The binder, an antibody Fv, covers a mixed surface on a PH domain-containing protein from Intramacronucleata. The patch spans several strands, their adjoining loops and short helical stretches, with charged side chains scattered among hydrophobic ones.

Target sequence: MIMKEGWIFKRSRYLQQWKKRYAVLTKDHLLTFREKGTYINPTEAIKMDVCSTVKSSDDEINKEFSFKLDIAGTTFFFYAESYEEKEGWIGALGRSMIKPSIMIDEAFDNEYM

Starting design: VH: EVQLQESGAELMKPGASVKISCKATGYNIRDYYTEWIKQRPGHSLEWIGEIFIKKRRIYYNEKVKGKVTFTADASSNTAYMQLSSLTSEDSAVYYCARNDTYRSYWGQGTTLTVSS VL: DIELTQSPATLSVTPGDSVSLSCRASQSIIVLLHWYQQKSHESPRLLIKYASTLMSGIPSRFSGSGSGTDFTLSINSVETEDFGVYFCQQELEKPKTFGGGTKLDIK

The predicted pose of the binder on its target:
């Protein structure tokens, strides 16, 4: 099931260039593609349950309507075409990160962190 | 170099419990899901579940709830799967695995034989 | 749970032949479909992720296609090391599920 989809801009990790991407958010993944509807060779596949935060990044990277996803040592940056689209993506991504209905925090009794 | 090394083959009697280990090298097990997969002889692969230590998340396949317990020891970088109340249906090869977006690493498999 | 149906169950071919293996999902899984190869007495090896993305180190004679419910693994000019069993696996929902496998045998 697709929870949200649409065009966004994603900053490339190597050259830090903004690239237009078709984003598809499923229950467990955010996928990005070069084209709408082809679903061929995603440019990024991000597992949502390992993400730590999603939040605005306008001031952090001086980019209007931008937001970020933090994953263990890696940060992904995006921007939307409007404030409303940005807030919609932050909300949808946030909900996918905090759905604990199938997550069970059971005993780690024989290990120490 | 990333490697997953599982514990050796086990021969067990019905009703016993067994604990299979999966020692990771080349990375910190806290930072990745460790998955467990069962394969009975001549059958397909069956996903048992996964554990993510950093966020203290565990997921069990409903079909194995009550049979399986995942634990981990960060100091030895080792994940464990315990199976309880063994029956002949538990005879299988058990794999641990780390599957992220771009990499897939599997243990060599632990053969469990449960016979009376 | 999402069921994956693989066909054929067994495919007998001569090295050099080209083959296609089918995986059909009980509901749309978009492109969250992965292909594994398992040789006798070995752990599964990931070949293709997200329906069409070839993993590093996998020969280019392997390719994947499809989206939604119908997926295909293609092997162009089968080599002797390709014989074994091929499994598809979905990652749309937990529990993750595997297909029943297609055995690729030498004719």
């Amino acid at each position: 099931m697709i929870m949200k989809e649409g065009w966004i801009f994603k900053r490339s990790r190597y050259l830090q260039q903004w690239k237009k991407r078709y984003a598809v958010l499923t229950k467990d993944h955010l996928l990005t593609f070069r084209e709408k509807g082809t679903y061929i060779n995603p440019t990024e596949a991000i597992k949502m349950d390992v993400c730590s935060t999603v939040k605005s990044s306008d001031d952090e990277i001086n980019k209007e309507f931008s937001f970020k996803l933090d994953i263990a040592g890696t940060t992904f940056f995006f921007y939307a075409e409007s404030y409303e689209e940005k807030e919609g993506w932050i909300g949808a991504l946030g909900r996918s990160m905090i759905k604990p209905s199938i997550m069970i925090d059971e005993a780690f009794d024989n290990e120490y962190m | 170099e990333v490697q997953l090394q599982e514990s050796g083959a086990e021969l067990m009697k019905p009703g016993a419990s067994v604990k299979i280990s999966c020692k990771a090298t080349g990375y910190n097990i806290r930072d990745y899901y460790t998955e467990w997969i069962k394969q009975r002889p001549g059958h397909s692969l069956e996903w048992i579940g996964e554990i993510f230590i950093k966020k203290r998340r565990i997921y069990y396949n409903e079909k194995v709830k009550g049979k399986v317990t995942f634990t981990a020891d960060a100091s030895s970088n080792t994940a464990y799967m315990q199976l309880s109340s063994l029956t002949s249906e538990d005879s299988a090869v058990y794999y641990c695995a780390r599957n992220d977006t771009y990499r897939s690493y599997w243990g060599q498999g632990t053969t469990l034989t449960v016979s009376s | 749970d999402i069921e994956l149906t693989q066909s054929p169950a067994t495919l007998s071919v001569t090295p050099g032949d080209s083959v296609s293996l089918s995986c059909r999902a009980s509901q749309s899984i978009i492109v969250l479909l992965h292909w594994y190869q398992q040789k006798s007495h070995e752990s599964p090896r990931l070949l293709i992720k997200y329906a069409s993305t070839l993993m590093s180190g996998i020969p280019s004679r392997f390719s994947g296609s499809g989206s939604g419910t119908d997926f295909t693994l293609s092997i162009n000019s089968v080599e002797t090391e390709d014989f074994g069993v091929y499994f598809c696996q979905q990652e749309l929902e937990k529990p993750k599920t595997f297909g029943g496998g297609t055995k690729l045998d030498i004719k």

All structures and outcomes here are computed rather than measured, with each effect drawn from comparing predicted interfaces. Numbering is sequential along each chain, not by an antibody scheme. Binder residues are labelled VH or VL, and unlabelled residues are the target's. Each mutant is built on and compared with the reference, the best design so far.

## Mutant 1

The substitutions are VH I53L, VH I58V and VL T53S. VH Ile53 rests on Met113, VH Ile58 grazes Ile104 and Glu106, and VL Thr53 hydrogen-bonds to Asn41. Predicted affinity is maintained. VH Leu53 keeps Met113, while VH Val58 and VL Ser53 make only faint contact. The lost hydrogen bond seems dispensable.

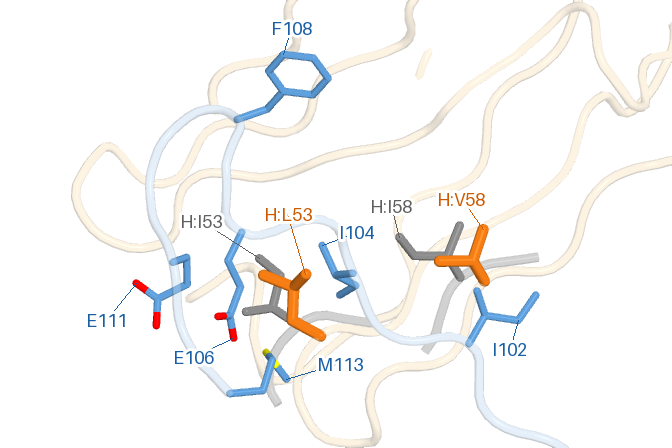
VH I58V and I53L near Ile102, Ile104 and Met113, with old side chains gray, new ones orange and target residues blue. Only one of the repeated predictions is pictured each time, with dashes for its possible hydrogen bonds; the text counts only contacts that most of the models share.

## Mutant 2

VH I58L changes the residue grazing Ile104 and Glu106, and VH N99L one that brushes Lys47. For this mutant, predicted affinity stays level. VH Leu58 packs against Ile102, Met103 and Ile104, VH Leu99 finds no steady partner, and VH Thr101 loses its bond to the Ala45 backbone. Extra packing need not bring a net gain.

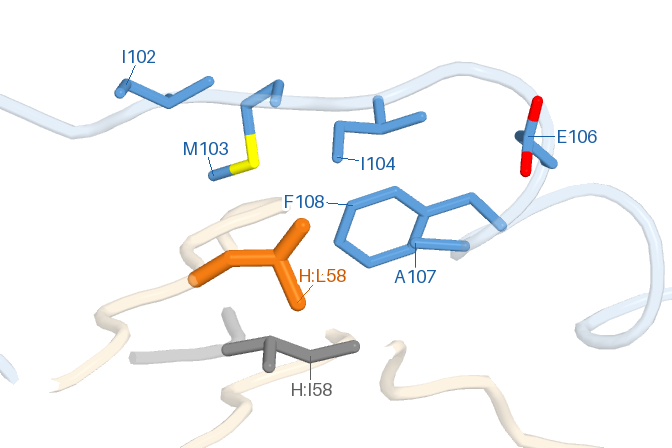
VH I58L beside Ile102, Met103 and Ile104.

## Mutant 3

VH K54R, Y59F and N99E replace residues in slight contact with Ala72, Ile102 and Lys47, respectively. According to the model, binding is essentially unaffected. VH Phe59 settles against Lys99, but neither new charge engages the target steadily, which probably explains their indifference.

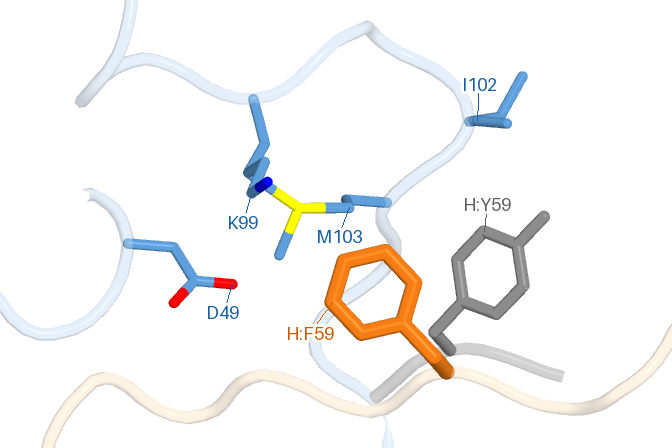
VH Y59F with Lys99 and Ile102.

## Mutant 4

VH F52Y alters the ring lying on Val50, and VH I53L the side chain on Met113. The mutant likely ranks alongside the reference as a binder. Both contacts survive, VH Leu53 also reaches Phe108, and VH Arg57 gains a salt bridge to Asp49. Tyrosine apparently offers Val50 much the same face as phenylalanine.

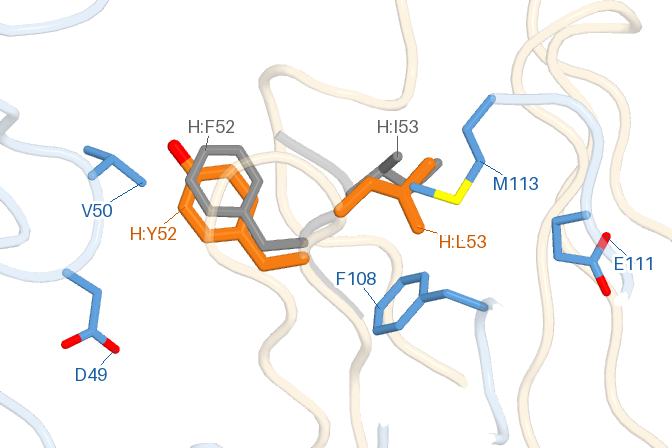
VH F52Y and I53L with Val50, Phe108 and Met113.

## Mutant 5

VH R57F replaces an arginine hydrogen-bonded to the backbones of Asp49 and Met97, and VH N99D the asparagine brushing Lys47. The predicted binding outlook is positive, and this mutant becomes the reference.

The pose shifts. VH Phe57 packs against Asp49, Lys99 and Ser101, VH Lys55 against Asp49, and VH Arg56 against Met103, while VH Ile53 leaves Met113. VH Asp99 has no steady contact. A rigid ring may settle here more readily than a flexible arginine, though the two substitutions are not yet separated.

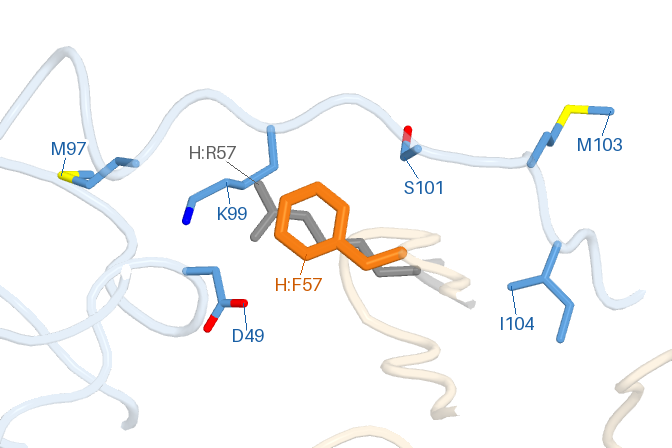
VH R57F among Asp49, Met97, Lys99 and Ser101.

## Mutant 6

This mutant combines VH F52Y, over Val50, with VH D99N, which has no steady partner, and VL E93D, which skims Asp28. Predicted affinity holds. VH Tyr52 stays on Val50, and VL Asp93 pairs with Lys27 but sits near the like charge of Asp28, effects that may cancel. Restoring VH Asn99 at no evident cost suggests that VH R57F supplies the earlier gain.

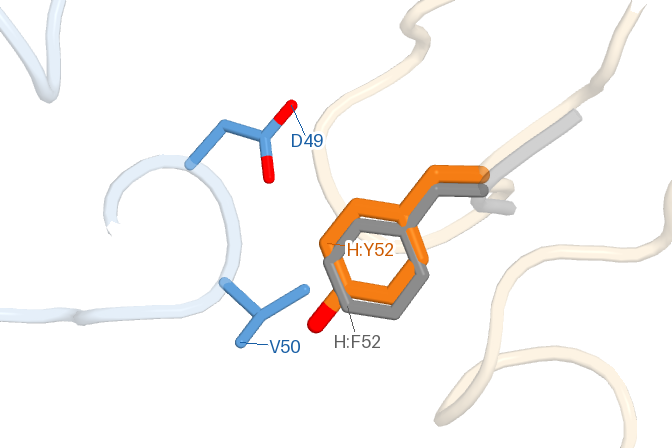
VH F52Y beside Asp49 and Val50.

## Mutant 7

VH T101L removes a hydroxyl bonded to the Ala45 backbone, and VL L32Q replaces a leucine packed against Thr26, His29 and Leu31. Predicted affinity falls relative to the reference. VH Leu101 only grazes Glu44 and Ala45. VL Gln32 keeps Leu31 and hydrogen-bonds to His29, but loses Thr26. Bulk at the first site or polarity at the second could be responsible.

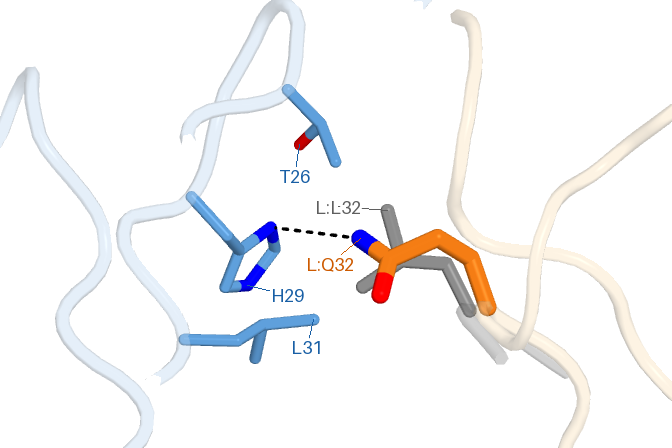
VL L32Q with Thr26, His29 and Leu31.

## Mutant 8

The substitutions are VH Y33P, F52Y and F57S. VH Tyr33 bonds to Asp49 and joins VH Phe52 on Val50, while VH Phe57 covers Asp49, Lys99 and Ser101. The model predicts little change in binding.

VH Pro33 and VH Ser57 hardly reach the target. However, the pose shifts, VH Tyr52 bonds to the Asp49 backbone, and VL Tyr50 bonds to His29. This rearrangement may offset the loss of two rings.

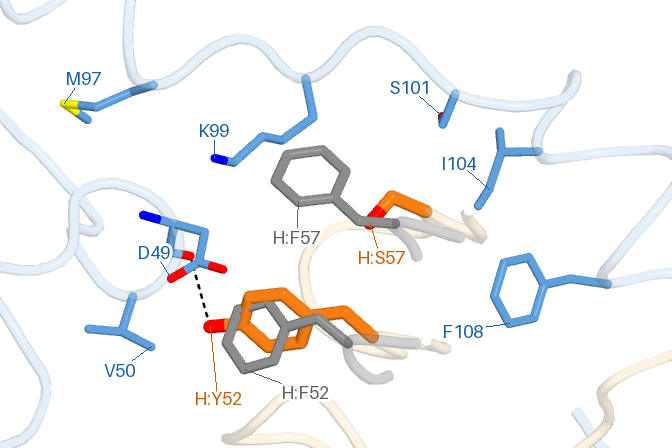
VH F57S and F52Y near Asp49, Val50 and Ser101.

## Mutant 9

VH F52T changes the ring on Val50, VH F57Y the ring on Asp49, Lys99 and Ser101, and VL L32Y the leucine on Thr26, His29 and Leu31. The mutant is predicted to rank far below the reference. No reliable pose emerges, so contacts cannot explain the result. Losing the ring on Val50 and crowding the leucine's site are both plausible causes.

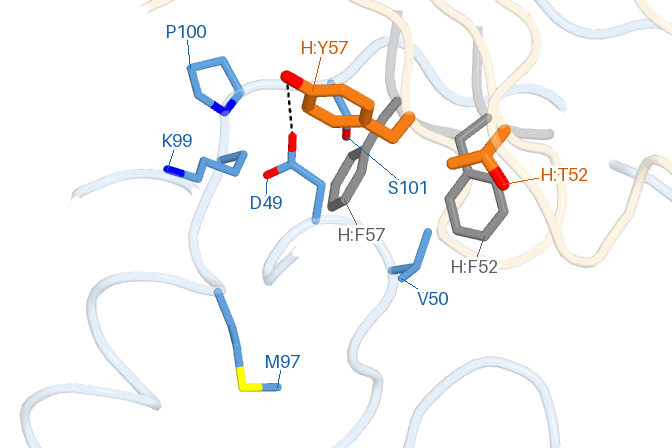
VH F57Y and F52T with Asp49, Val50 and Lys99.

## Mutant 10

VH F52Y, over Val50, now accompanies VH T101S, at the bond to the Ala45 backbone. The binding outlook is likely neutral. VH Tyr52 retains Val50, and VH Ser101 keeps the bond and packs on Ala45. A small hydroxyl-bearing residue seems sufficient there.

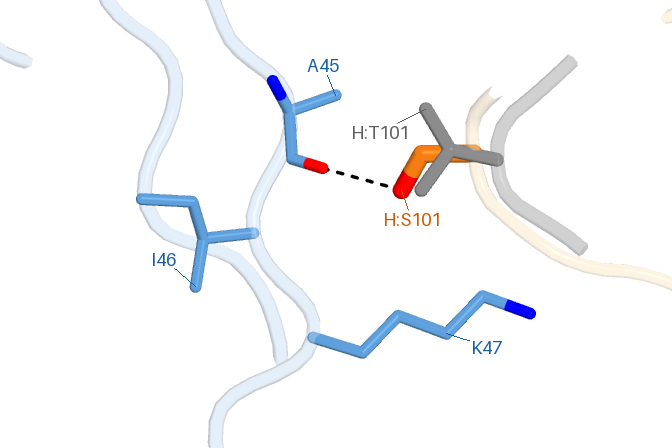
VH T101S beside Ala45, Ile46 and Lys47.

## Mutant 11

VH R30G changes a residue without steady target contact. VL E91D shortens a glutamate that lies against His29 and forms a salt bridge with Lys47. Predicted affinity worsens. VH Gly30 also lacks a partner, while VL Asp91 loses the bridge and only skims His29. Aspartate keeps the charge but, one carbon shorter, probably cannot deliver it to Lys47. An indirect effect of the glycine remains possible.

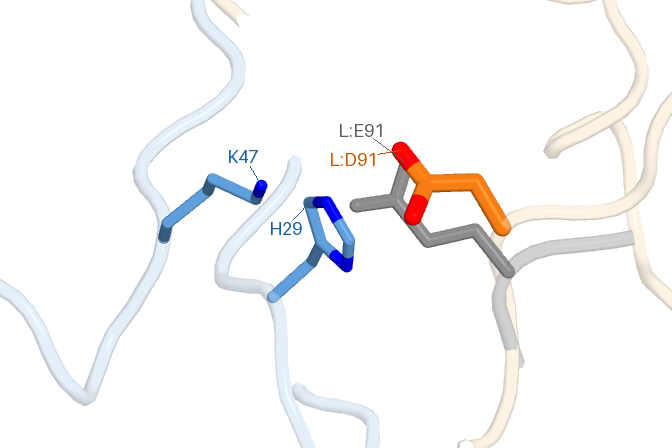
VL E91D with His29 and Lys47.

## Mutant 12

VH Y102F removes a hydroxyl bonded to the Pro42 backbone, and VL E91N neutralizes the partner of His29 and Lys47. For this mutant, predicted affinity drops. VH Phe102 only brushes Pro42, and VL Asn91 only brushes His29. Lys47 pairs with VH Glu50 instead, apparently without making up the difference. Either lost polar contact could matter.

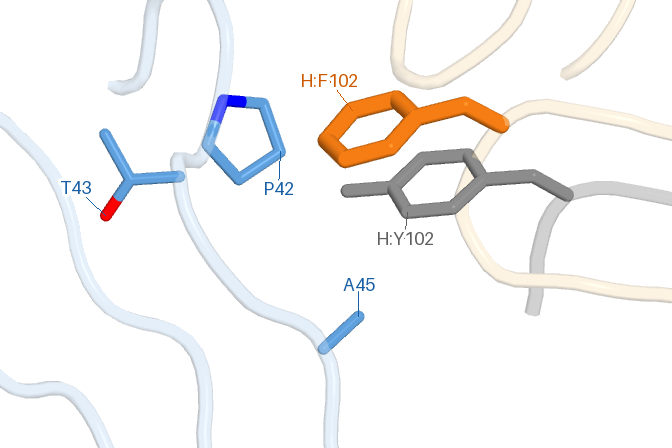
VH Y102F near Pro42, Thr43 and Ala45.

## Mutant 13

The substitutions are VH I51E, VH F52I and VL I30Q. VH Ile51 has no steady target contact, VH Phe52 covers Val50, and VL Ile30 packs against Ile2, Thr26 and Tyr39. According to the model, binding decreases sharply. No dependable pose is available to show why. The ring on Val50 is gone again, but a charge at VH 51, a position that usually faces inward, could also disturb the antibody itself.

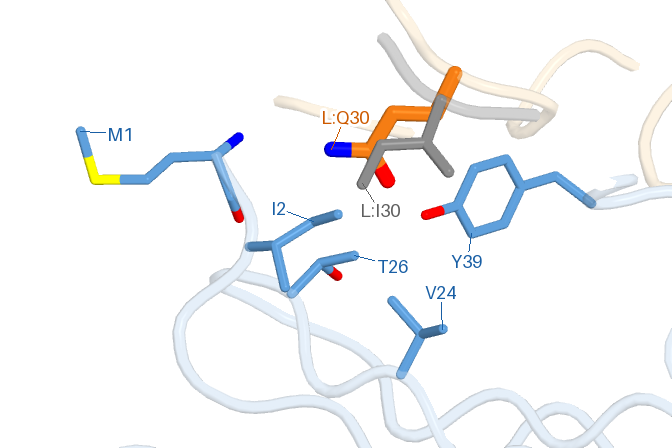
VL I30Q with Ile2, Thr26 and Tyr39.

## Mutant 14

This mutant carries VH I58L, VH Y59F and VL I30L. VH Ile58 rests on Ile102 and Met103, VH Tyr59 grazes Asp49, Lys99 and Pro100, and VL Ile30 touches Ile2, Thr26 and Tyr39. It likely ranks above the reference as a binder, and takes its place.

VH Phe59 packs against Ser101 and Ile102, VH Leu58 loosens, and VL Leu30 keeps only Tyr39. VH Tyr102 now bonds to Glu44 and VL Ser67 to the Tyr39 backbone, while VH Thr101 loses its bond. Both VH substitutions appeared in neutral mutants earlier, so the gain may depend on VL Leu30, the combination or the shifted pose.

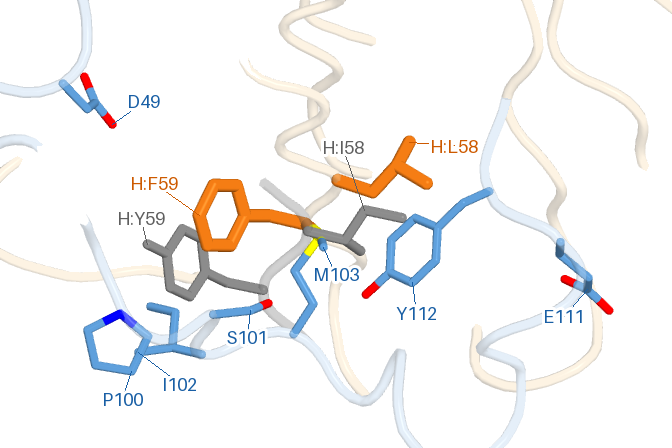
VH I58L and Y59F along Ser101, Ile102 and Met103.

## Mutant 15

VH F57T replaces the ring on Asp49, and VL L92F enlarges the residue on Met1. The predicted binding outlook is negative. VH Thr57 leaves Asp49 and only skims Phe108, VL Phe92 adds Thr26, and VH Tyr102 loses Glu44. The missing ring may be the cost, although serine at VH 57 is tolerated in the rearranged mutant 8.

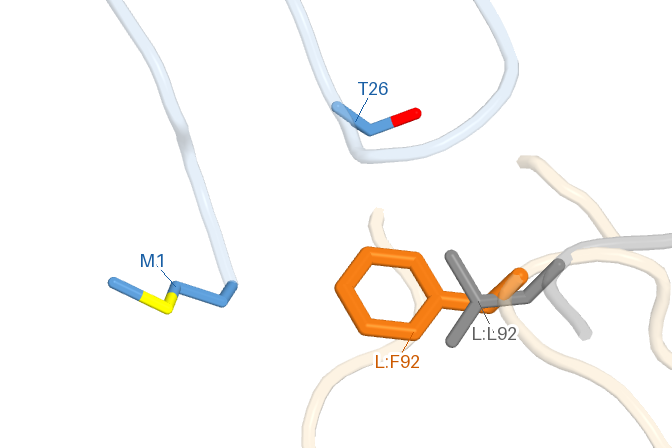
VL L92F with Met1 and Thr26.

## Mutant 16

VH F52M, VH F59R and VL Y50H replace the rings on Val50, on Ser101 and Ile102, and on Ala45, respectively. Predicted affinity is greatly reduced. VL His50 keeps Ala45, but VH Met52 has no steady contact and VH Arg59 only grazes Lys99. VH Tyr33 also loses its bond to Asp49 and its packing on Val50, and VH Phe57 leaves Asp49. The aromatic cluster seems to depend on its members supporting one another.

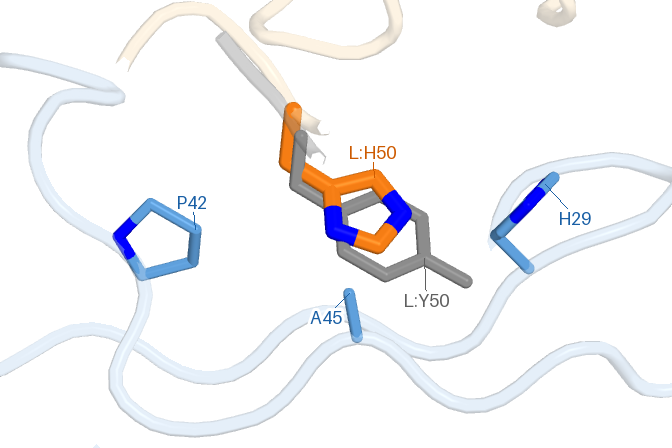
VL Y50H near His29, Pro42 and Ala45.

## Mutant 17

VH F59Y adds a hydroxyl to the ring on Ser101 and Ile102, and VL E91D shortens the partner of His29 and Lys47. Predicted affinity declines relative to the reference. VH Tyr59 keeps only Ile102, and VL Ser67 loses its bond to Tyr39. VL Asp91 packs on His29 but again misses Lys47, suggesting that reach matters, though VH F59Y may contribute.

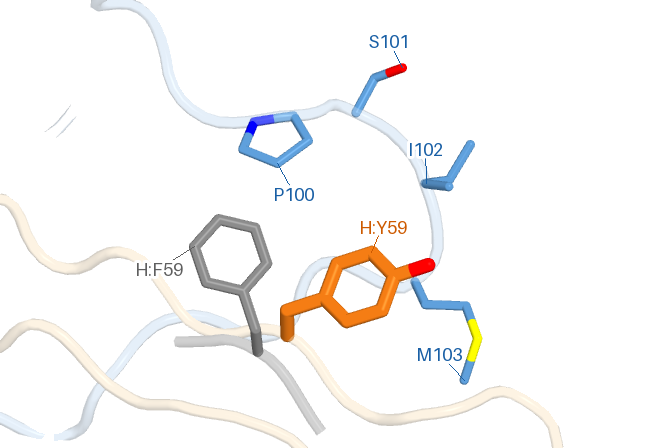
VH F59Y beside Pro100, Ser101 and Ile102.

## The resulting design

The best design is mutant 14, carrying VH R57F, I58L, Y59F and N99D with VL I30L. It is predicted to bind far better than the start, with moderate confidence in the modelled interface.

Final design: VH: EVQLQESGAELMKPGASVKISCKATGYNIRDYYTEWIKQRPGHSLEWIGEIFIKKRFLFYNEKVKGKVTFTADASSNTAYMQLSSLTSEDSAVYYCARDDTYRSYWGQGTTLTVSS VL: DIELTQSPATLSVTPGDSVSLSCRASQSILVLLHWYQQKSHESPRLLIKYASTLMSGIPSRFSGSGSGTDFTLSINSVETEDFGVYFCQQELEKPKTFGGGTKLDIK

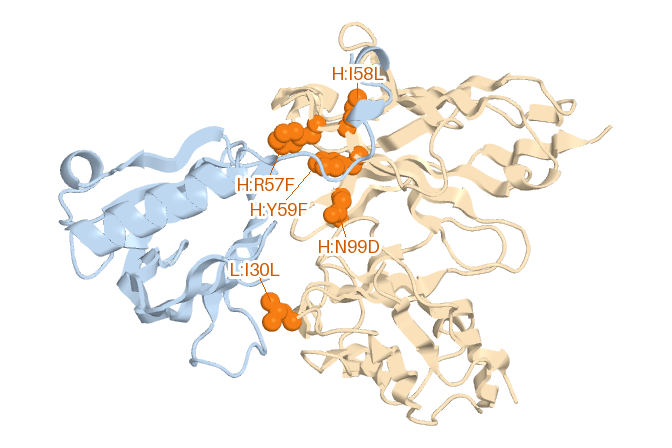
The whole final complex, with the target pale blue, the binder pale orange and side chains that differ from the start as orange spheres.

## What the target wants

The predictions favor aromatic side chains around Asp49 and Val50. VH 52 accepts phenylalanine or tyrosine, whereas every mutant with a non-aromatic residue there fares far worse, always alongside other substitutions. Phenylalanine is favored at VH 57, and at VH 59 it covers Ser101 and Ile102. VH Tyr33, VH Lys55 and VL Lys94 supply polar contacts to Asp49, although the tyrosine proves replaceable in a shifted pose.

Lys47 appears to need the length and charge of glutamate at VL 91, since every mutant with aspartate or asparagine there ranks lower. More tentatively, the predictions favor leucine at VL 32 against His29 and Leu31, an aliphatic residue at VL 30 against Tyr39, threonine or serine at VH 101 beside Ala45, and tyrosine at VH 102 to reach Glu44.

Conservative changes at VH 53 and VH 58, and varied ones at VH 99, are tolerated. The changes to avoid are removing the ring over Val50, shortening or neutralizing the acid facing Lys47, and, less certainly, making the aliphatic VL contacts polar.